User: The target is protein groES: MAKRLIPLLDRVLVEKIVAPTKSVGGIILPESAVSKINEAKVLAVGPGRRAAQNGDLIPMGVKVGDSVLLPDYGGQKVDLGDKDKELFLYSDQEILGVVESN

The starting antibody Fv, numbered sequentially along each chain, is: VH: QVQLQQSGPRLVRPSQTLSLTCAISGDSIKEDFVGWSWIRQSPSRGLEWLGRTEFLFGWLDDYAVSVKSRITVNPDTSRNQFTLQLNSVTPEDTALYYCARQVQVGSYYSWYFDYWGQGTLVTVSS VL: QSALTQPASVSGSPGQSITISCTGTSSDFGYGFSVSWYQQHPDKAPKVLLYEVNKRASGVSSRFSGSKSGNTASLTISGLQAEDQADYHCSSETRNFESVFGGGTKLTVL

Reply: All structures and outcomes here are unverified computed predictions, not measurements.

User: Suppose I introduce phenylalanine in place of VH Tyr109, glycine in place of VL Tyr31 and leucine in place of VL Phe97. What happens to binding?

Reply: Predicted binding stays put. VH Phe109 keeps target Ile6 and adds Pro47, VL Leu97 still meets target Arg4 and Ile6, and VL position 31 remains peripheral. The starting design remains the parent.

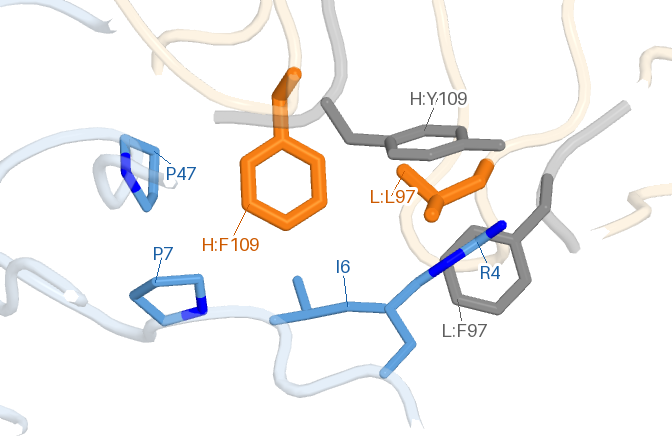
VL Phe97 to leucine and VH Tyr109 to phenylalanine, with old side chains gray, new ones orange, and target Arg4, Ile6 and Pro47 blue. Dashes in these pictures mark polar contacts in a single prediction; the text goes by what most predictions agree on, which may be fewer bonds.

User: Do tyrosine in place of VH Glu54, threonine in place of VH Ser107 and isoleucine in place of VL Tyr31 favour or disfavour binding?

Reply: They disfavour predicted binding, and no reliable pose emerges. Removing VH Glu54's salt bridge to target Arg4 may contribute, since the other two residues only graze the target in the parent.

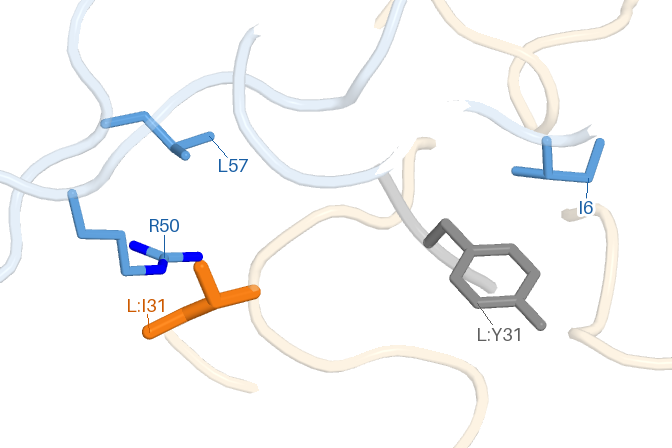
VL Tyr31 to isoleucine, laid onto the parent's pose, with target Ile6, Arg50 and Leu57.

User: Briefly, what follows from glutamate in place of VH Asp32 and proline in place of VH Tyr109?

Reply: Little predicted change. The longer acid preserves the salt bridge to target Lys41, while proline gives up contact with target Ile6. Neither is kept.

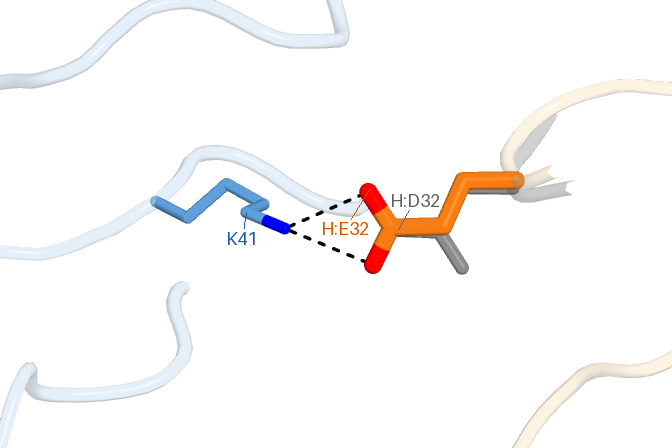
VH Asp32 to glutamate beside target Lys41.

User: Does tyrosine in place of VH Phe57, with leucine in place of VL Phe97, improve binding?

Reply: Yes, predicted binding improves greatly, making this the parent. VH Phe57 already lies against target Leu43, Leu80 and Leu87. Tyrosine keeps those, reaches target Ala2, Lys3 and Leu13, and hydrogen-bonds to the backbone of target Lys3 and Leu5. Its hydroxyl plausibly anchors the ring in this greasy site, and neighbouring VH residues gain contacts too. VL Leu97 retains only target Arg4. The contacts point to tyrosine, though neither mutation is tested alone.

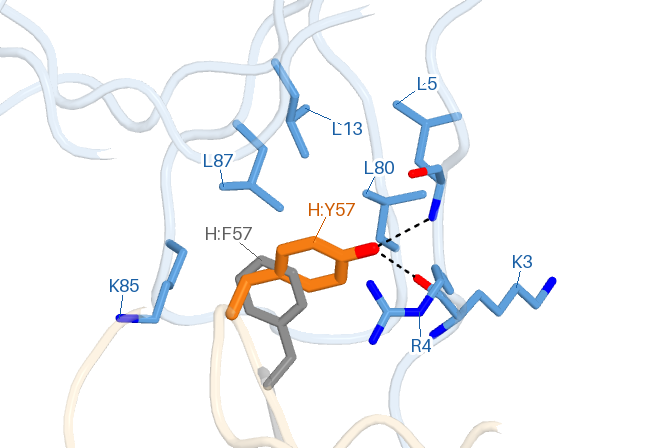
VH Phe57 to tyrosine among target Lys3, Leu5, Leu13, Leu80 and Leu87.

User: What happens if I introduce phenylalanine in place of VH Leu60?

Reply: Predicted binding increases, and this becomes the parent. Both side chains rest against target Ala2, Lys3 and Arg4, but the flat ring may cover that stretch better. VH Arg52 also stops sitting near the like-charged target Arg4, perhaps offsetting a lost backbone hydrogen bond between VH Trp59 and target Ala2.

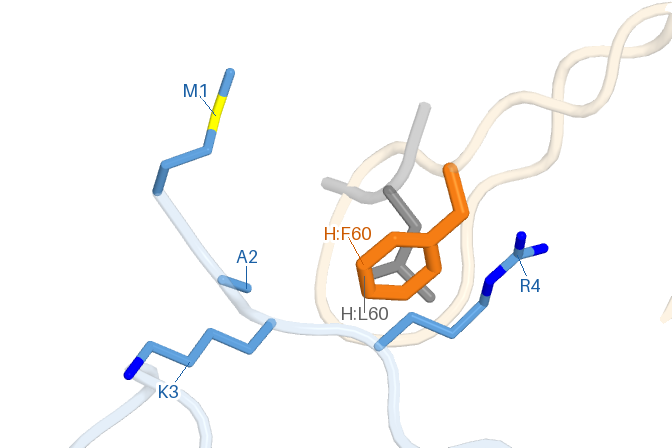
VH Leu60 to phenylalanine along target Met1 through Arg4.

User: Comment on glutamate in place of VH Asp32, tyrosine in place of VH Gly106 and phenylalanine in place of VH Tyr109.

Reply: Together they favour predicted binding, and all carry forward. In CDR-H3, Tyr106 preserves the backbone hydrogen bond to target Val64 and adds a side chain against target Lys63. VH Phe109 touches target Ile6 and Pro47, where this parent's tyrosine reaches only Pro47. VH Glu32 still pairs with target Lys41. Their individual shares are unresolved.

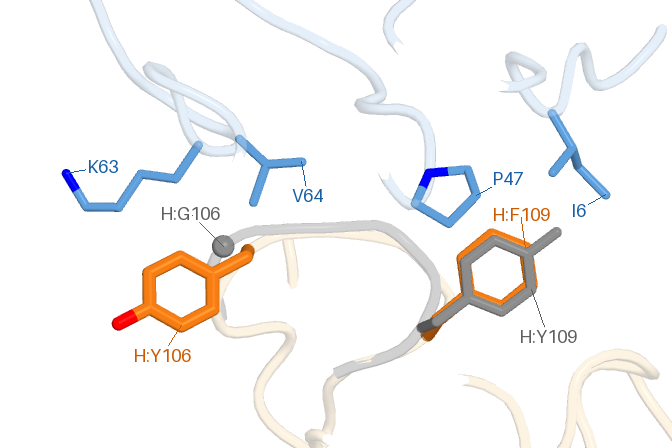
VH Gly106 to tyrosine and Tyr109 to phenylalanine, with target Ile6, Pro47, Lys63 and Val64.

User: Sum up isoleucine in place of VH Phe33 with tyrosine in place of VL Phe33.

Reply: A large predicted decline. VH Phe33 spans target Leu43, Val64 and Gly65, whereas isoleucine reaches only Val64. VH Tyr106 also loses its hold on target Lys63 and Val64. A new hydrogen bond from VL Tyr33 to the target Pro47 backbone apparently cannot compensate.

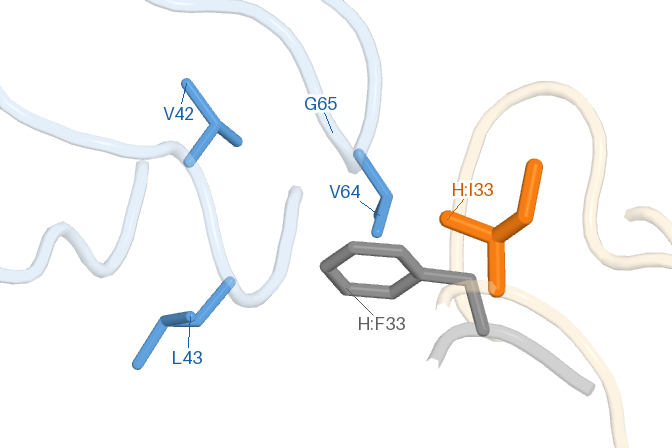
VH Phe33 to isoleucine beside target Leu43, Val64 and Gly65.

User: Does leucine in place of VH Phe33, alone, improve binding?

Reply: No, it makes predicted binding much worse. Leucine keeps target Val64 and Gly65 but misses Leu43, and VH Tyr57 loses target Leu13. Being hydrophobic seems insufficient here without the ring's breadth.

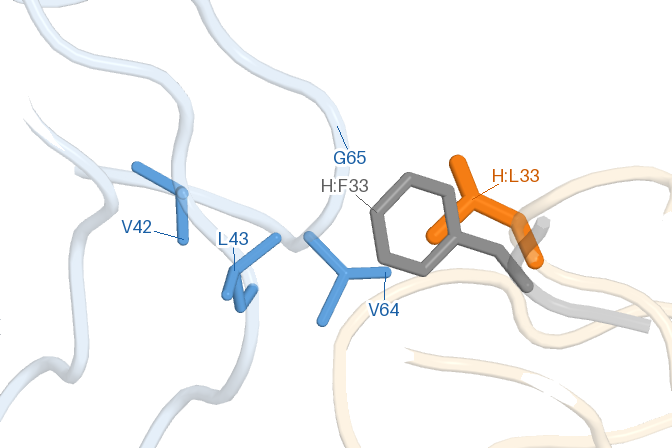
VH Phe33 to leucine beside target Leu43, Val64 and Gly65.

User: Suppose I put glutamate in place of VH Phe109. What happens?

Reply: Predicted binding decreases. The ring's contacts with target Ile6 and Pro47 vanish, and a charged group probably suits that nonpolar patch poorly. The salt bridge from VH Glu54 to target Arg4 also goes.

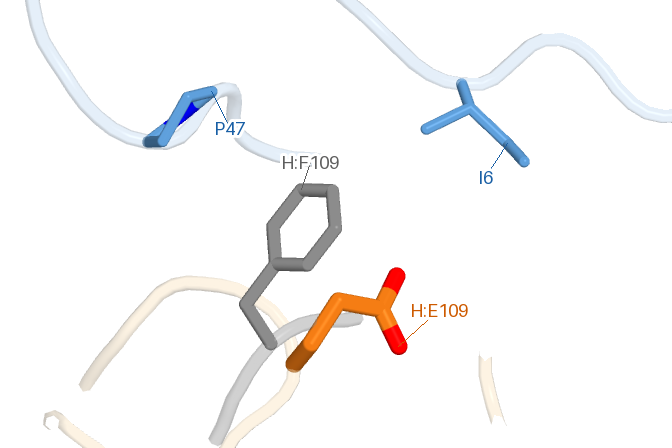
VH Phe109 to glutamate with target Ile6 and Pro47.

User: Is valine in place of VH Phe109 favourable or unfavourable?

Reply: It disfavours modelled binding. Valine retains target Pro47 but appears too short to reach Ile6 too. VH Tyr108 trades target Arg4 for Pro7 and Val45, and VH Glu54 again loses its salt bridge.

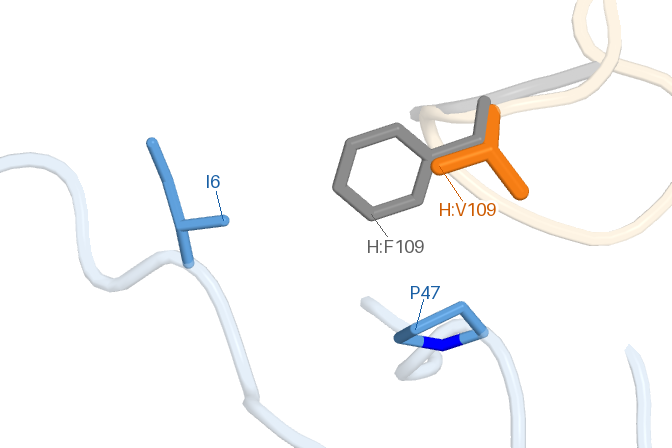
VH Phe109 to valine with target Ile6 and Pro47.

User: Briefly describe serine in place of VH Phe33, aspartate in place of VH Phe60 and tryptophan in place of VH Phe109.

Reply: A steep predicted decline, with no dependable pose to inspect. Removing the rings that cover target Leu43 and Ala2 through Arg4 is a plausible cause, but tryptophan's own effect is unknown.

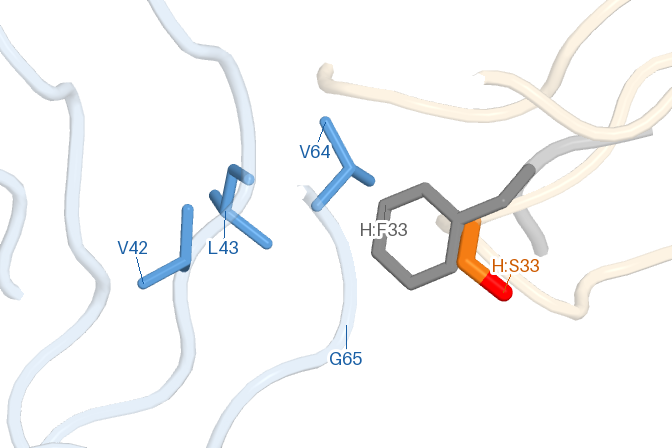
VH Phe33 to serine with target Leu43, Val64 and Gly65.

User: Do proline in place of VH Trp59, asparagine in place of VH Phe60 and tyrosine in place of VL Phe33 improve binding?

Reply: No, predicted binding is far worse. VH Asn60 keeps target Arg4 but loses Ala2 and Lys3, and VH Tyr57 loses its backbone hydrogen bonds, although VL Tyr33 adds target Pro47. Neither residue at VH position 59 contacts the target consistently, so proline may act by distorting CDR-H2.

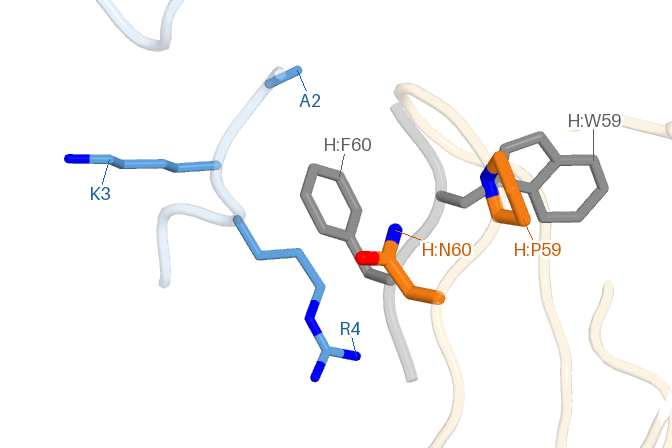
VH Phe60 to asparagine and Trp59 to proline, with target Ala2, Lys3 and Arg4.

User: What happens with phenylalanine in place of VH Tyr57, asparagine in place of VH Phe60 and glycine in place of VH Tyr106?

Reply: Binding is expected to decrease. Lacking the hydroxyl, VH Phe57 makes no hydrogen bonds to target Lys3 and Leu5. VH Asn60 touches only target Arg4, and VH Gly106 gives up target Lys63 while keeping the Val64 hydrogen bond. Each loss could contribute.

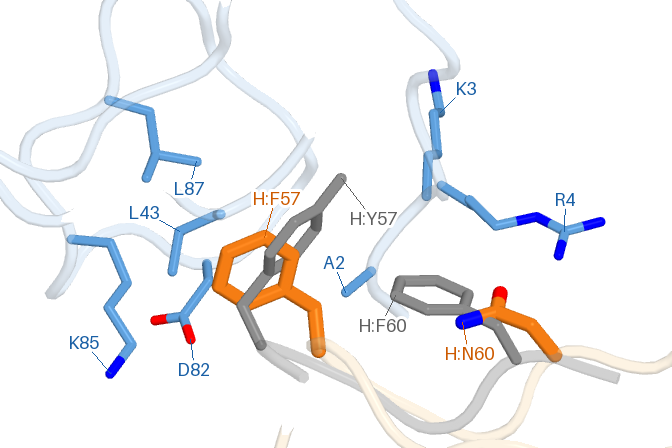
VH Tyr57 to phenylalanine and Phe60 to asparagine, with target Ala2, Lys3, Arg4, Leu43 and Leu87.

User: Do tryptophan in place of VH Glu32, methionine in place of VH Leu56 and glycine in place of VH Asp61 favour or disfavour binding?

Reply: They are predicted to do neither, so the parent stands. Tryptophan lies against target Lys41 and Leu43, perhaps compensating for the lost salt bridge. Methionine keeps target Leu43, and VH position 61 stays marginal. VH Tyr57 swaps its hydrogen bond to target Lys3 for one to Glu15.

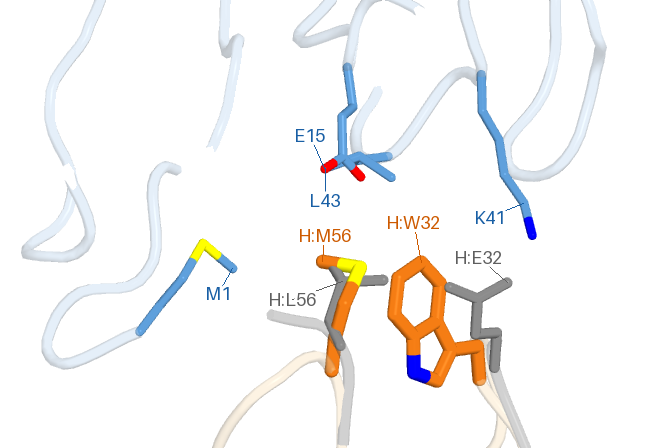
VH Glu32 to tryptophan and Leu56 to methionine, with target Met1, Glu15, Lys41 and Leu43.

User: What is the consequence of tyrosine in place of VL Phe33 alone?

Reply: Essentially none is predicted, and it is not kept. Either ring rests on target Leu57. This suggests that the earlier declines involving this mutation stem from the accompanying VH changes.

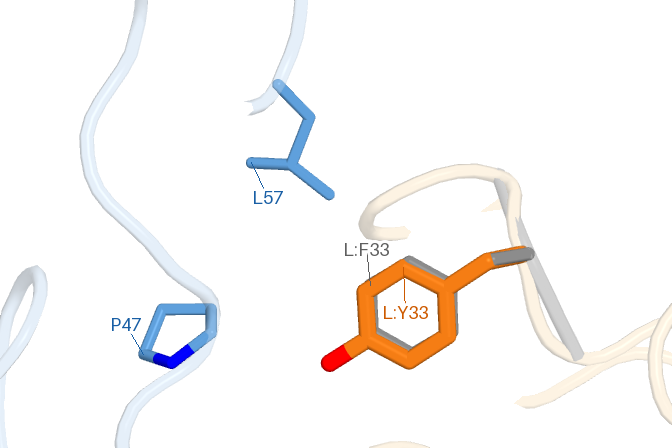
VL Phe33 to tyrosine beside target Pro47 and Leu57.

User: Does glycine in place of VH Ser107, with tryptophan in place of VL Leu97, improve binding?

Reply: No, modelled binding falls sharply. Glycine only brushes target Val45, where serine sits closely, and neighbouring VH Tyr106 loses its hydrogen bond to target Val64. VL Trp97 still meets target Ile6. A looser CDR-H3 or crowding by tryptophan could be responsible.

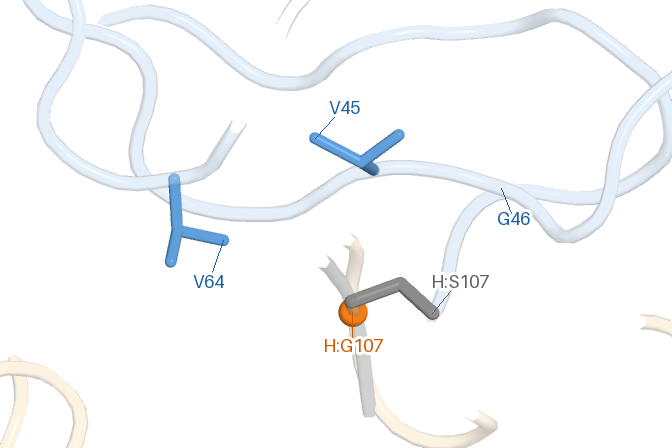
VH Ser107 to glycine with target Val45, Gly46 and Val64.

User: Which design comes out best, and what does this target want?

Reply: The best carries VH Glu32, Tyr57, Phe60, Tyr106 and Phe109 with VL Leu97, and is predicted to bind far better than the start: VH: QVQLQQSGPRLVRPSQTLSLTCAISGDSIKEEFVGWSWIRQSPSRGLEWLGRTEFLYGWFDDYAVSVKSRITVNPDTSRNQFTLQLNSVTPEDTALYYCARQVQVYSYFSWYFDYWGQGTLVTVSS VL: QSALTQPASVSGSPGQSITISCTGTSSDFGYGFSVSWYQQHPDKAPKVLLYEVNKRASGVSSRFSGSKSGNTASLTISGLQAEDQADYHCSSETRNLESVFGGGTKLTVL

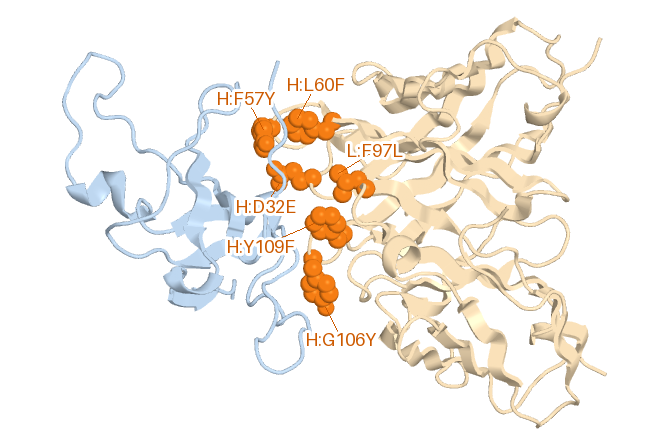
The final complex, with the target pale blue, the binder pale orange and side chains differing from the start as orange spheres.

The predictions favour aromatic VH side chains on the target's nonpolar surfaces. Single mutations support phenylalanine at VH 33 against target Leu43 and Val64, at VH 60 along target Ala2 through Arg4, and at VH 109 across target Ile6 and Pro47. Combined mutations suggest tyrosine at VH 57 for hydrogen bonds to the target backbone, and VH Tyr106 and Ser107 for holding CDR-H3 against target Lys63, Val64 and Val45.

Acids at VH 54 and 62 pair with target Arg4 and seem worth keeping, while VH 32 and VL 33 appear more tolerant. The predictions argue against smaller or charged replacements for those VH phenylalanines and, less certainly, against proline at VH 59, glycine at VH 107 and tryptophan at VL 97.